Target, a cyclic nucleotide-binding protein from the Terrabacteria group: MANLDMFHNDPSLRALKAGEVVFSAGDQGDAMYVVVEGSVDIILPDGTVVATVAPGGIFGEMAIVDGRERSATATAKEASKVAPINTRRFTYLVQNTPFFAIEVMRTMAERLRTMDAKGIGPV

Starting antibody Fv: VH: EVKLEESGGGLVQPGGSMKLSCVASGINLKAFDSSWVRQSPEKGLEWVAEIMDKFFKGATHYAASVKGRFTISRDDSKSSVYLQMNNLRPEDTGIYYCTTFNDVKSEINYWGQGTSLTVSS VL: DIVLTQSPASLAVSLGQRATISCRASESLLNGRKNDLNWFQQRPGQPPKLLIYAASNLASGVPARFSGSGSGTDFSLNIHPMEEDDTAMYFCQQILDLPYTFGGGTKLEIK

Here is the predicted structure of the unmutated complex.
């Protein structure tokens, strides 16, 4: 919850209508996102919803980590606000708010454990 | 329509001071990195200073050649960016452009028409 | 500081033909999969205008006759077909590391 305070007043916040697509599978990614309000569904190309990301959650983080094209589609489940975090912003947060990097790593670890338990490959 | 309009240039003697202003219309300046870039025949285009958008809490950076002499600032209520220039040198002569860059939407970049600064005795 | 070297310094091209401008960086401009290299056009008496970002993406409102290519340290700007309005100075810029730096420019004119 403390992490969201800095994002609520971000002038680059992106407002999304329900059903609005943030990115599609196959897109080149240059940013990850923090959900500030609402929720975002992560959808595989076959239509399977593999995650719903709540406020304080992150998605699209692999674009920062490995630079590969998007493996899933991210769609607002409801009216939402997301904060875009490109590499420059990510580096700033790591340098000035190092707990942010710990939260990203914790999220990645939880997703790996969840995927192993479900037998789903990484997204 | 987005416009950036610089003012405050002119003739000044070495060691003098000058303040440049850039008024932005048609954009929310808080969402943009703002920079001063100068141009001279001798050095071409030279980045001078930046003030980052509100996400970065308005952090500032300077070219080594101007650090300690120049101060960039932003006044959001006036939709303006400033460059305070002290202890001016002949090497600071050039056209000074105000430019804005959207950090997350790289296709968006605006420039003013420039204001001329001449540092000469 | 990252040095950008443009070539040629000057180029004359007939209307309708292809103009090619090169930019070489003193170190790789890759940031993940994206190259932090922009191209600018500056017509006489005007400020620079962004043409290409991330080495190969057209900026808003830029005609498709402009294209960018390259990766790492070697980049090119292509203009085809050459038109009268393309007479200008062209600059590459890196935004990978501070201080951001520009190439020395290439003067392009109609032959």
């Amino acid at each position: 919850m403390a992490n969201l305070d800095m994002f609520h007043n971000d002038p680059s916040l992106r407002a999304l209508k329900a059903g609005e697509v943030v990115f599609s599978a196959g897109d080149q990614g240059d940013a990850m996102y923090v959900v500030v309000e609402g929720s975002v569904d992560i959808i595989l190309p076959d239509g399977t919803v593999v995650a719903t990301v709540a406020p304080g959650g992150i998605f699209g983080e692999m674009a920062i980590v490995d630079g590969r094209e998007r493996s899933a589609t991210a769609t607002a489940k409801e009216a939402s606000k997301v904060a875009p975090i490109n590499t420059r912003r990510f580096t700033y947060l790591v340098q000035n708010t190092p707990f942010f990097a710990i939260e990203v790593m914790r999220t990645m670890a939880e997703r790996l454990r969840t995927m192993d338990a479900k037998g789903i490959g990484p997204v | 329509e987005v416009k950036l309009e610089e003012s405050g240039g002119g003739l000044v003697q070495p060691g003098g001071s000058m303040k440049l202003s850039c008024v932005a219309s048609g954009i929310n300046l808080k969402a943009f990195d703002s920079s001063w870039v100068r141009q001279s025949p001798e050095k071409g285009l030279e980045w001078v200073a930046e003030i980052m958008d509100k996400f970065f809490k308005g952090a500032t950076h300077y070219a080594a050649s101007v650090k300690g002499r120049f101060t960039i600032s932003r006044d959001d209520s006036k939709s303006s960016v400033y460059l305070q220039m002290n202890n001016l040198r002949p090497e600071d002569t050039g056209i000074y452009y105000c430019t804005t860059f959207n950090d997350v939407k790289s296709e968006i970049n605006y420039w003013g028409q420039g204001t001329s600064l001449t540092v000469s005795s | 500081d990252i040095v950008l070297t443009q070539s040629p310094a000057s180029l004359a091209v007939s209307l309708g033909q292809r103009a090619t401008i090169s930019c070489r960086a003193s170190e790789s401009l890759l940031n993940g999969r994206k190259n932090d290299l922009n191209w600018f056009q500056q017509r006489p008496g005007q400020p620079p205008k962004l043409l290409i970002y991330a080495a190969s993406n057209l900026a808003s409102g830029v005609p498709a006759r402009f294209s960018g290519s390259g990766s790492g340290t070697d980049f090119s700007l292509n203009i085809h077909p050459m038109e009268e309005d393309d007479t200008a100075m062209y600059f590459c810029q890196q935004i990978l590391d501070l201080p951001y730096t520009f190439g020395g420019g290439t003067k392009l004119e109609i032959k």

The site centred on the target helix from T87 to L93 and nearby loops. At the start, target R88 and R89 formed salt bridges with heavy-chain D33, E50, D53 and D103, while heavy-chain F55 lay against target F7, I85, R89, Y92 and L93. The light chain reached target Q28, D30 and G67.

Numbering is sequential along each chain. All structures and binding effects were computed and would need confirming by experiment.

## Variant 1

The mutations were F to Y at heavy-chain position 56, G to L at light-chain position 32 and D to Y at light-chain position 36. As a result, predicted affinity rose.

Heavy-chain Y56 kept the ring's contacts with target R88, R89 and Y92 and added a hydrogen bond to the R89 backbone. Both light-chain positions had lacked steady contacts; now L32 met target D66 and Y36 grazed target T87. No single mutation could be credited, and all three entered the parent sequence.

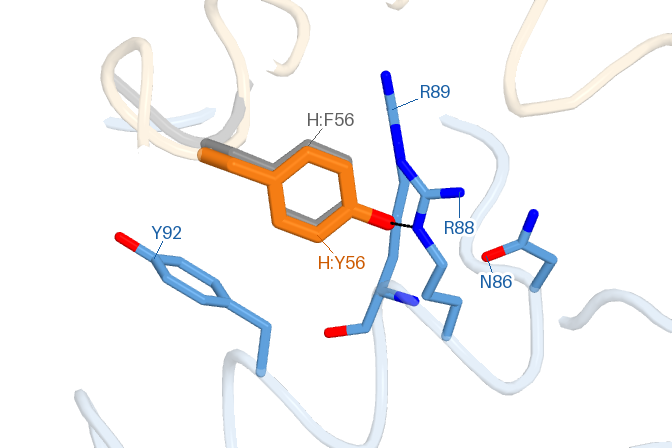
Heavy-chain F to Y at position 56, with the old side chain gray, the new one orange, and target N86, R88, R89 and Y92 blue. These views use one predicted model apiece and draw its polar contacts as dashes; some don't hold up in repeat predictions, and the text doesn't count them.

## Variant 2

For N to H at light-chain position 31, predicted binding held steady. Asparagine had made no lasting contact, and histidine only brushed target T87, perhaps too lightly to matter. The parent sequence was kept.

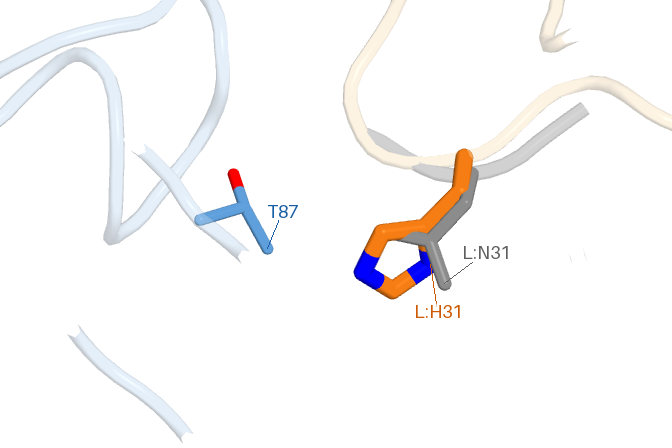
Light-chain N to H at position 31, with target T87.

## Variant 3

Changing F to Y at heavy-chain position 55 made the antibody a far weaker predicted binder. Phenylalanine had nestled among target I85, R89, Y92 and L93, whereas the variant could not be placed reliably. This largely nonpolar patch may closely fit a plain phenyl ring, leaving no room or partner for a hydroxyl. The mutation was dropped.

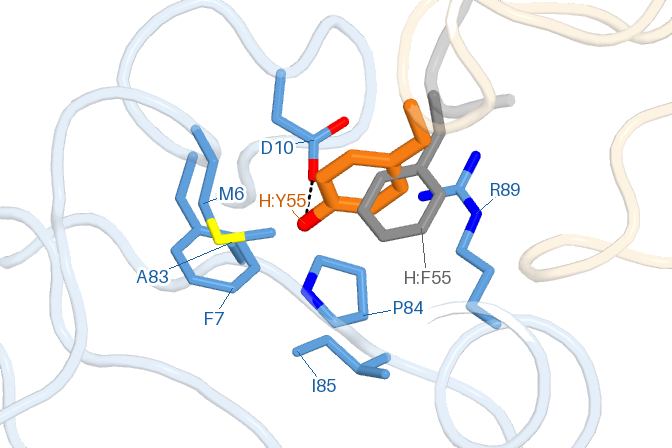
Heavy-chain F to Y at position 55, with target residues including F7, I85 and R89.

## Variant 4

M to Q at heavy-chain position 52 produced essentially no change in computed binding. Methionine had only skimmed target R88, and glutamine made no steady contact, so apparently little was at stake. The parent sequence stood.

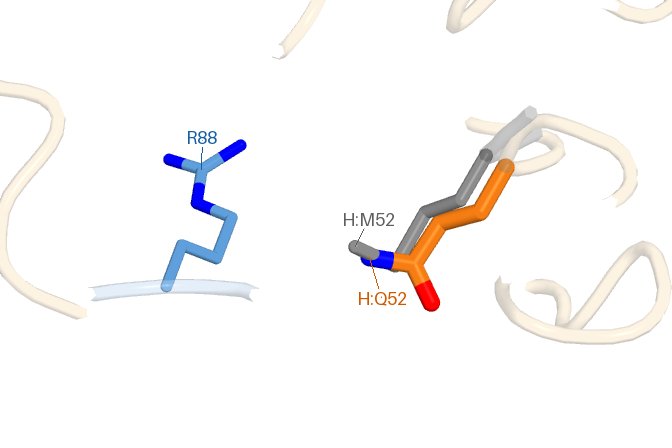
Heavy-chain M to Q at position 52, with target R88.

## Variant 5

This variant combined heavy-chain N to D at position 28 and F to Q at position 101 with light-chain N to H at position 31 and R to H at position 33. Modelled engagement improved relative to the parent sequence.

Light-chain R33 had sat near the like-charged target R68. The mostly neutral histidine stayed against target G67 and hydrogen-bonded to its backbone. Relief of repulsion was a plausible cause, since the other three positions had little or no target contact, but it was not isolated. All four mutations were carried forward.

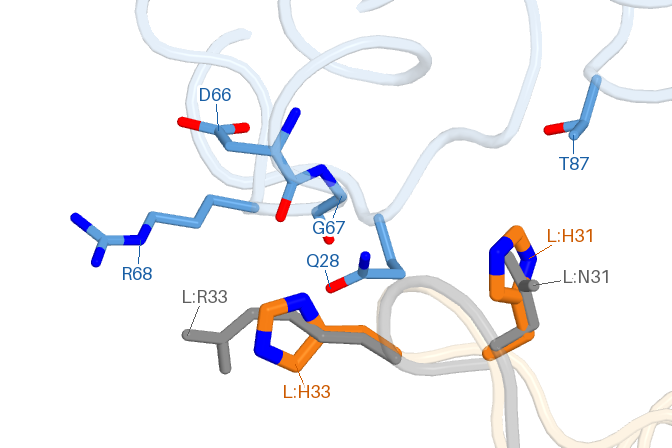
Light-chain R to H at position 33 and N to H at position 31, with target residues including G67, R68 and T87.

## Variant 6

With M to Q at heavy-chain position 52 in this new background, the target was predicted to be engaged better than by the parent sequence.

Methionine had by now settled against target R88, which glutamine scarcely reached. Heavy-chain K54 gained contact with target P11, and light-chain H33 added contact with target D66 and a hydrogen bond to the V65 backbone. However, the salt bridges of heavy-chain E50 and D53 and the hydrogen bond of heavy-chain Y56 disappeared, so the contacts did not clearly explain the gain. The mutation was kept; its effect evidently depended on the surrounding sequence.

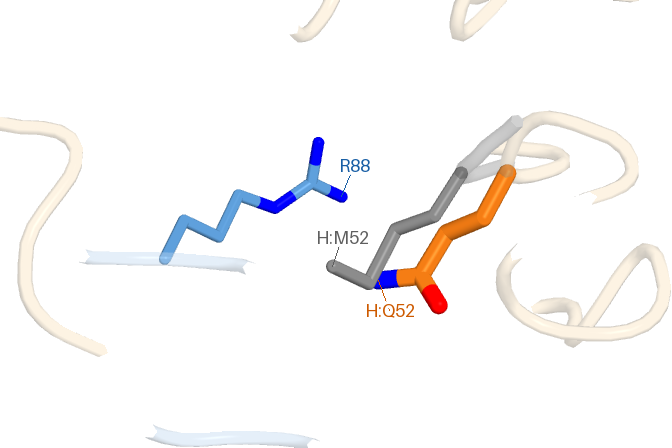
Heavy-chain M to Q at position 52, shown with target R88.

## Variant 7

The heavy chain received D to F at position 33, F to L at position 55, Y to F at position 56 and V to I at position 104. As a result, much predicted affinity was lost.

No dependable complex emerged. The mutations removed the charge pairing heavy-chain D33 with target R88 and altered three side chains touching target R89. Any could have contributed, and none was kept.

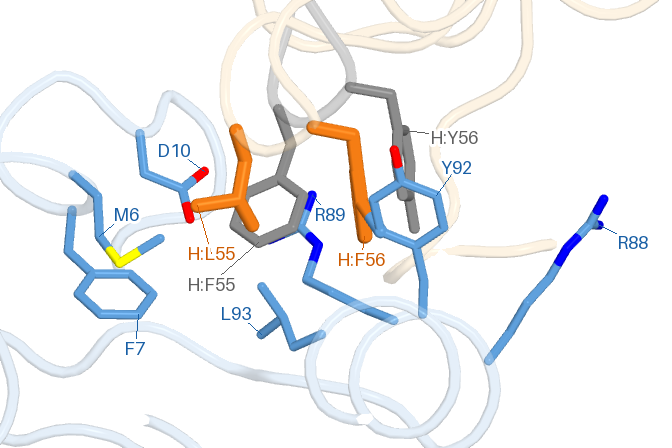
Heavy-chain F to L at position 55 and Y to F at position 56, with target residues including F7, R89 and Y92.

## Variant 8

For heavy-chain A to S at position 31, F to N at position 55, K to Y at position 57 and D to S at position 103, predicted binding was far lower.

The bound arrangement was uncertain. Likely causes were the loss of the heavy-chain F55 ring from its nonpolar patch and of the heavy-chain D103 charge beside target R88 and R89. The variant was set aside.

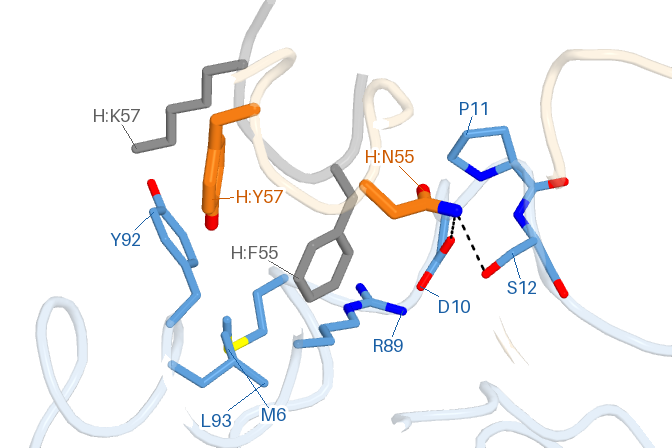
Heavy-chain F to N at position 55 and K to Y at position 57, with target residues including R89, Y92 and L93.

## Variant 9

Changing Y to R at light-chain position 100 made the antibody a stronger predicted binder. Tyrosine had lacked a steady contact, and arginine came near target R88, normally an unfavorable pairing. Heavy-chain D53 did regain its salt bridge with target R89, suggesting an indirect effect, but the new contact itself did not explain the result. The mutation joined the parent sequence.

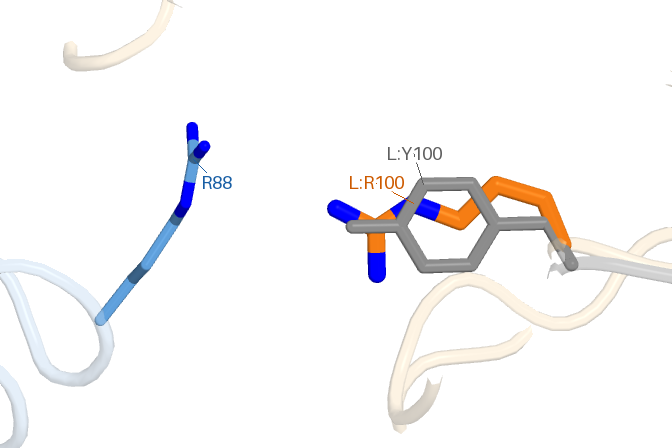
Light-chain Y to R at position 100, with target R88.

## Variant 10

Heavy-chain Y to W at position 56 and D to Y at position 103, with light-chain H to Y at position 31, produced a large decrease in computed binding.

Heavy-chain D103 had bridged target R88 and R89, and light-chain H31 had hydrogen-bonded to target T91. Lost charge and added bulk were plausible causes, though no trustworthy structure showed the new contacts. The parent sequence was retained.

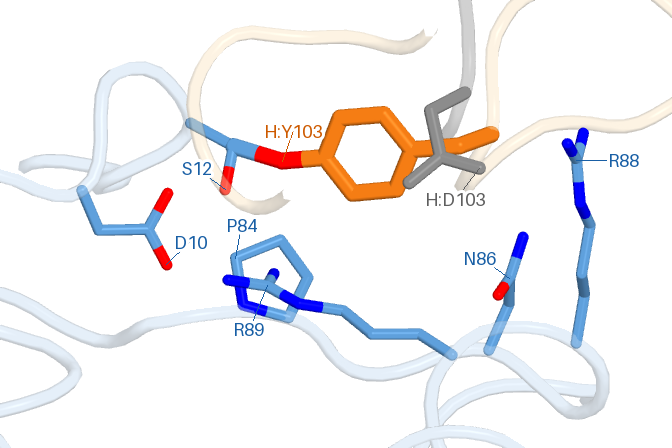
Heavy-chain D to Y at position 103, with target residues including N86, R88 and R89.

## Variant 11

The mutations were heavy-chain K to R at position 30 and I to L at position 108, plus light-chain N to K at position 57. Modelled engagement was comparable to that of the parent sequence, which was kept.

Arginine rested on target P11 as lysine had, and the other two positions stayed off the interface. Elsewhere, new hydrogen bonds to target N86 and R89 may have offset a lost salt bridge to R89.

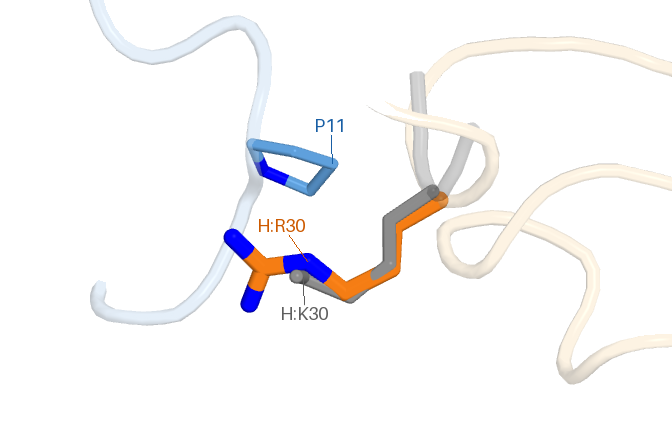
Heavy-chain K to R at position 30, with target P11.

## Variant 12

With heavy-chain K to R at position 30, Y to F at position 56 and D to L at position 103, plus light-chain Y to P at position 36, predicted engagement was far worse than for the parent sequence.

The antibody's placement was unresolved. Leucine could not replace the salt bridges of heavy-chain D103, nor proline the hydrogen bond from light-chain Y36 to target T87. Either loss may have mattered, and the variant was discarded.

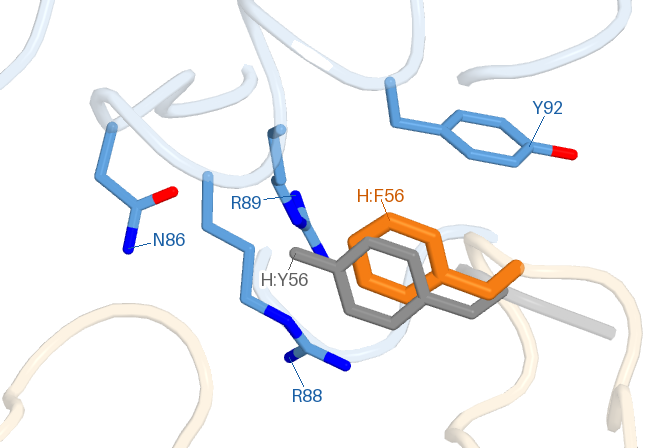
Heavy-chain Y to F at position 56, with target N86, R88, R89 and Y92.

## Variant 13

As a result of heavy-chain D to N at position 53, F to I at position 55 and Y to W at position 56, predicted affinity fell sharply.

All three original residues had contacted target R89. Neutralizing the acid while replacing both rings probably disrupted that cluster, although no reliable binding geometry was found. None of the mutations was retained.

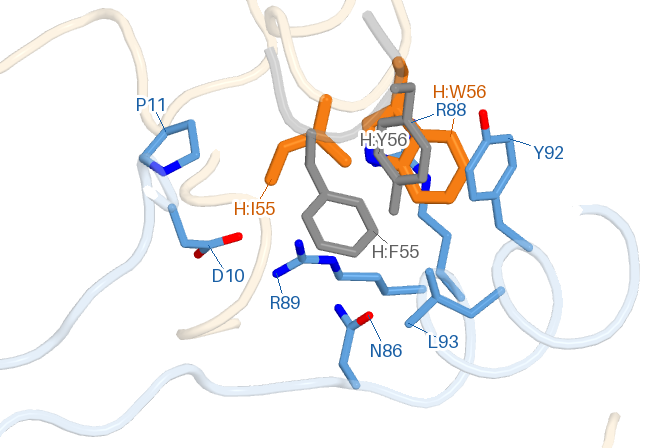
Heavy-chain F to I at position 55 and Y to W at position 56, with target residues including R89, Y92 and L93.

## Variant 14

For heavy-chain K to V at position 54 and E to D at position 107, with light-chain I to T at position 95, predicted binding was about level. Valine touched target P11 as lysine had, suggesting that this contact needed no charge. The other positions made no steady contact before or after, and the parent sequence remained.

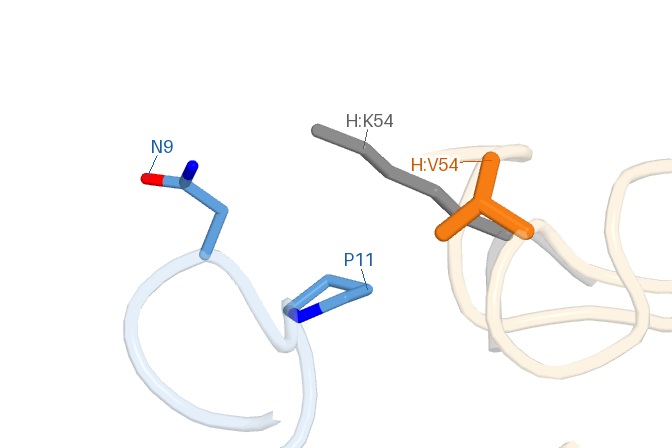
Heavy-chain K to V at position 54, with target N9 and P11.

## Final design

Variant 9 was the best overall, with far better predicted binding than the start. It accumulated the mutations of variants 1, 5, 6 and 9.

Final sequence: VH: EVKLEESGGGLVQPGGSMKLSCVASGIDLKAFDSSWVRQSPEKGLEWVAEIQDKFYKGATHYAASVKGRFTISRDDSKSSVYLQMNNLRPEDTGIYYCTTQNDVKSEINYWGQGTSLTVSS VL: DIVLTQSPASLAVSLGQRATISCRASESLLHLHKNYLNWFQQRPGQPPKLLIYAASNLASGVPARFSGSGSGTDFSLNIHPMEEDDTAMYFCQQILDLPRTFGGGTKLEIK

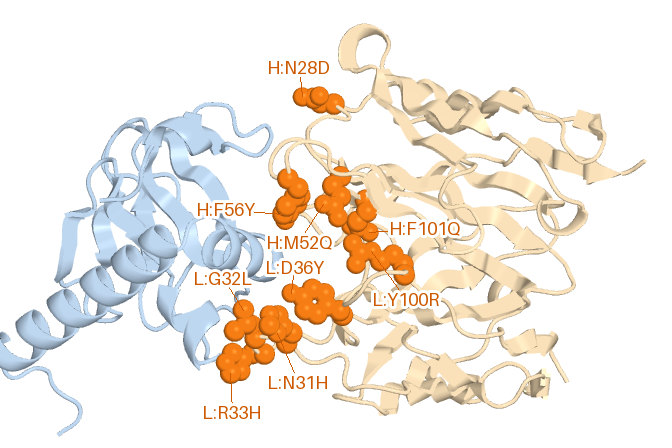
The final complex, with the target pale blue, the antibody pale orange and side chains differing from the start as orange spheres.

The predictions favored acidic side chains at heavy-chain positions 33, 53 and 103 facing target R88 and R89, with heavy-chain F55 on the nonpolar patch and Y56 beside it. They also favored light-chain H31 and Y36 for hydrogen bonds to target T91 and T87, nonpolar light-chain L32 against target T87 and F90, and histidine over arginine at light-chain position 33, though these arrived in groups. Heavy-chain Q52 and light-chain R100 helped for less evident reasons.

The clearest thing to avoid was replacing heavy-chain F55, where even tyrosine was very costly. Every variant that removed one of the three aspartates also fared far worse in the predictions, although always alongside other mutations.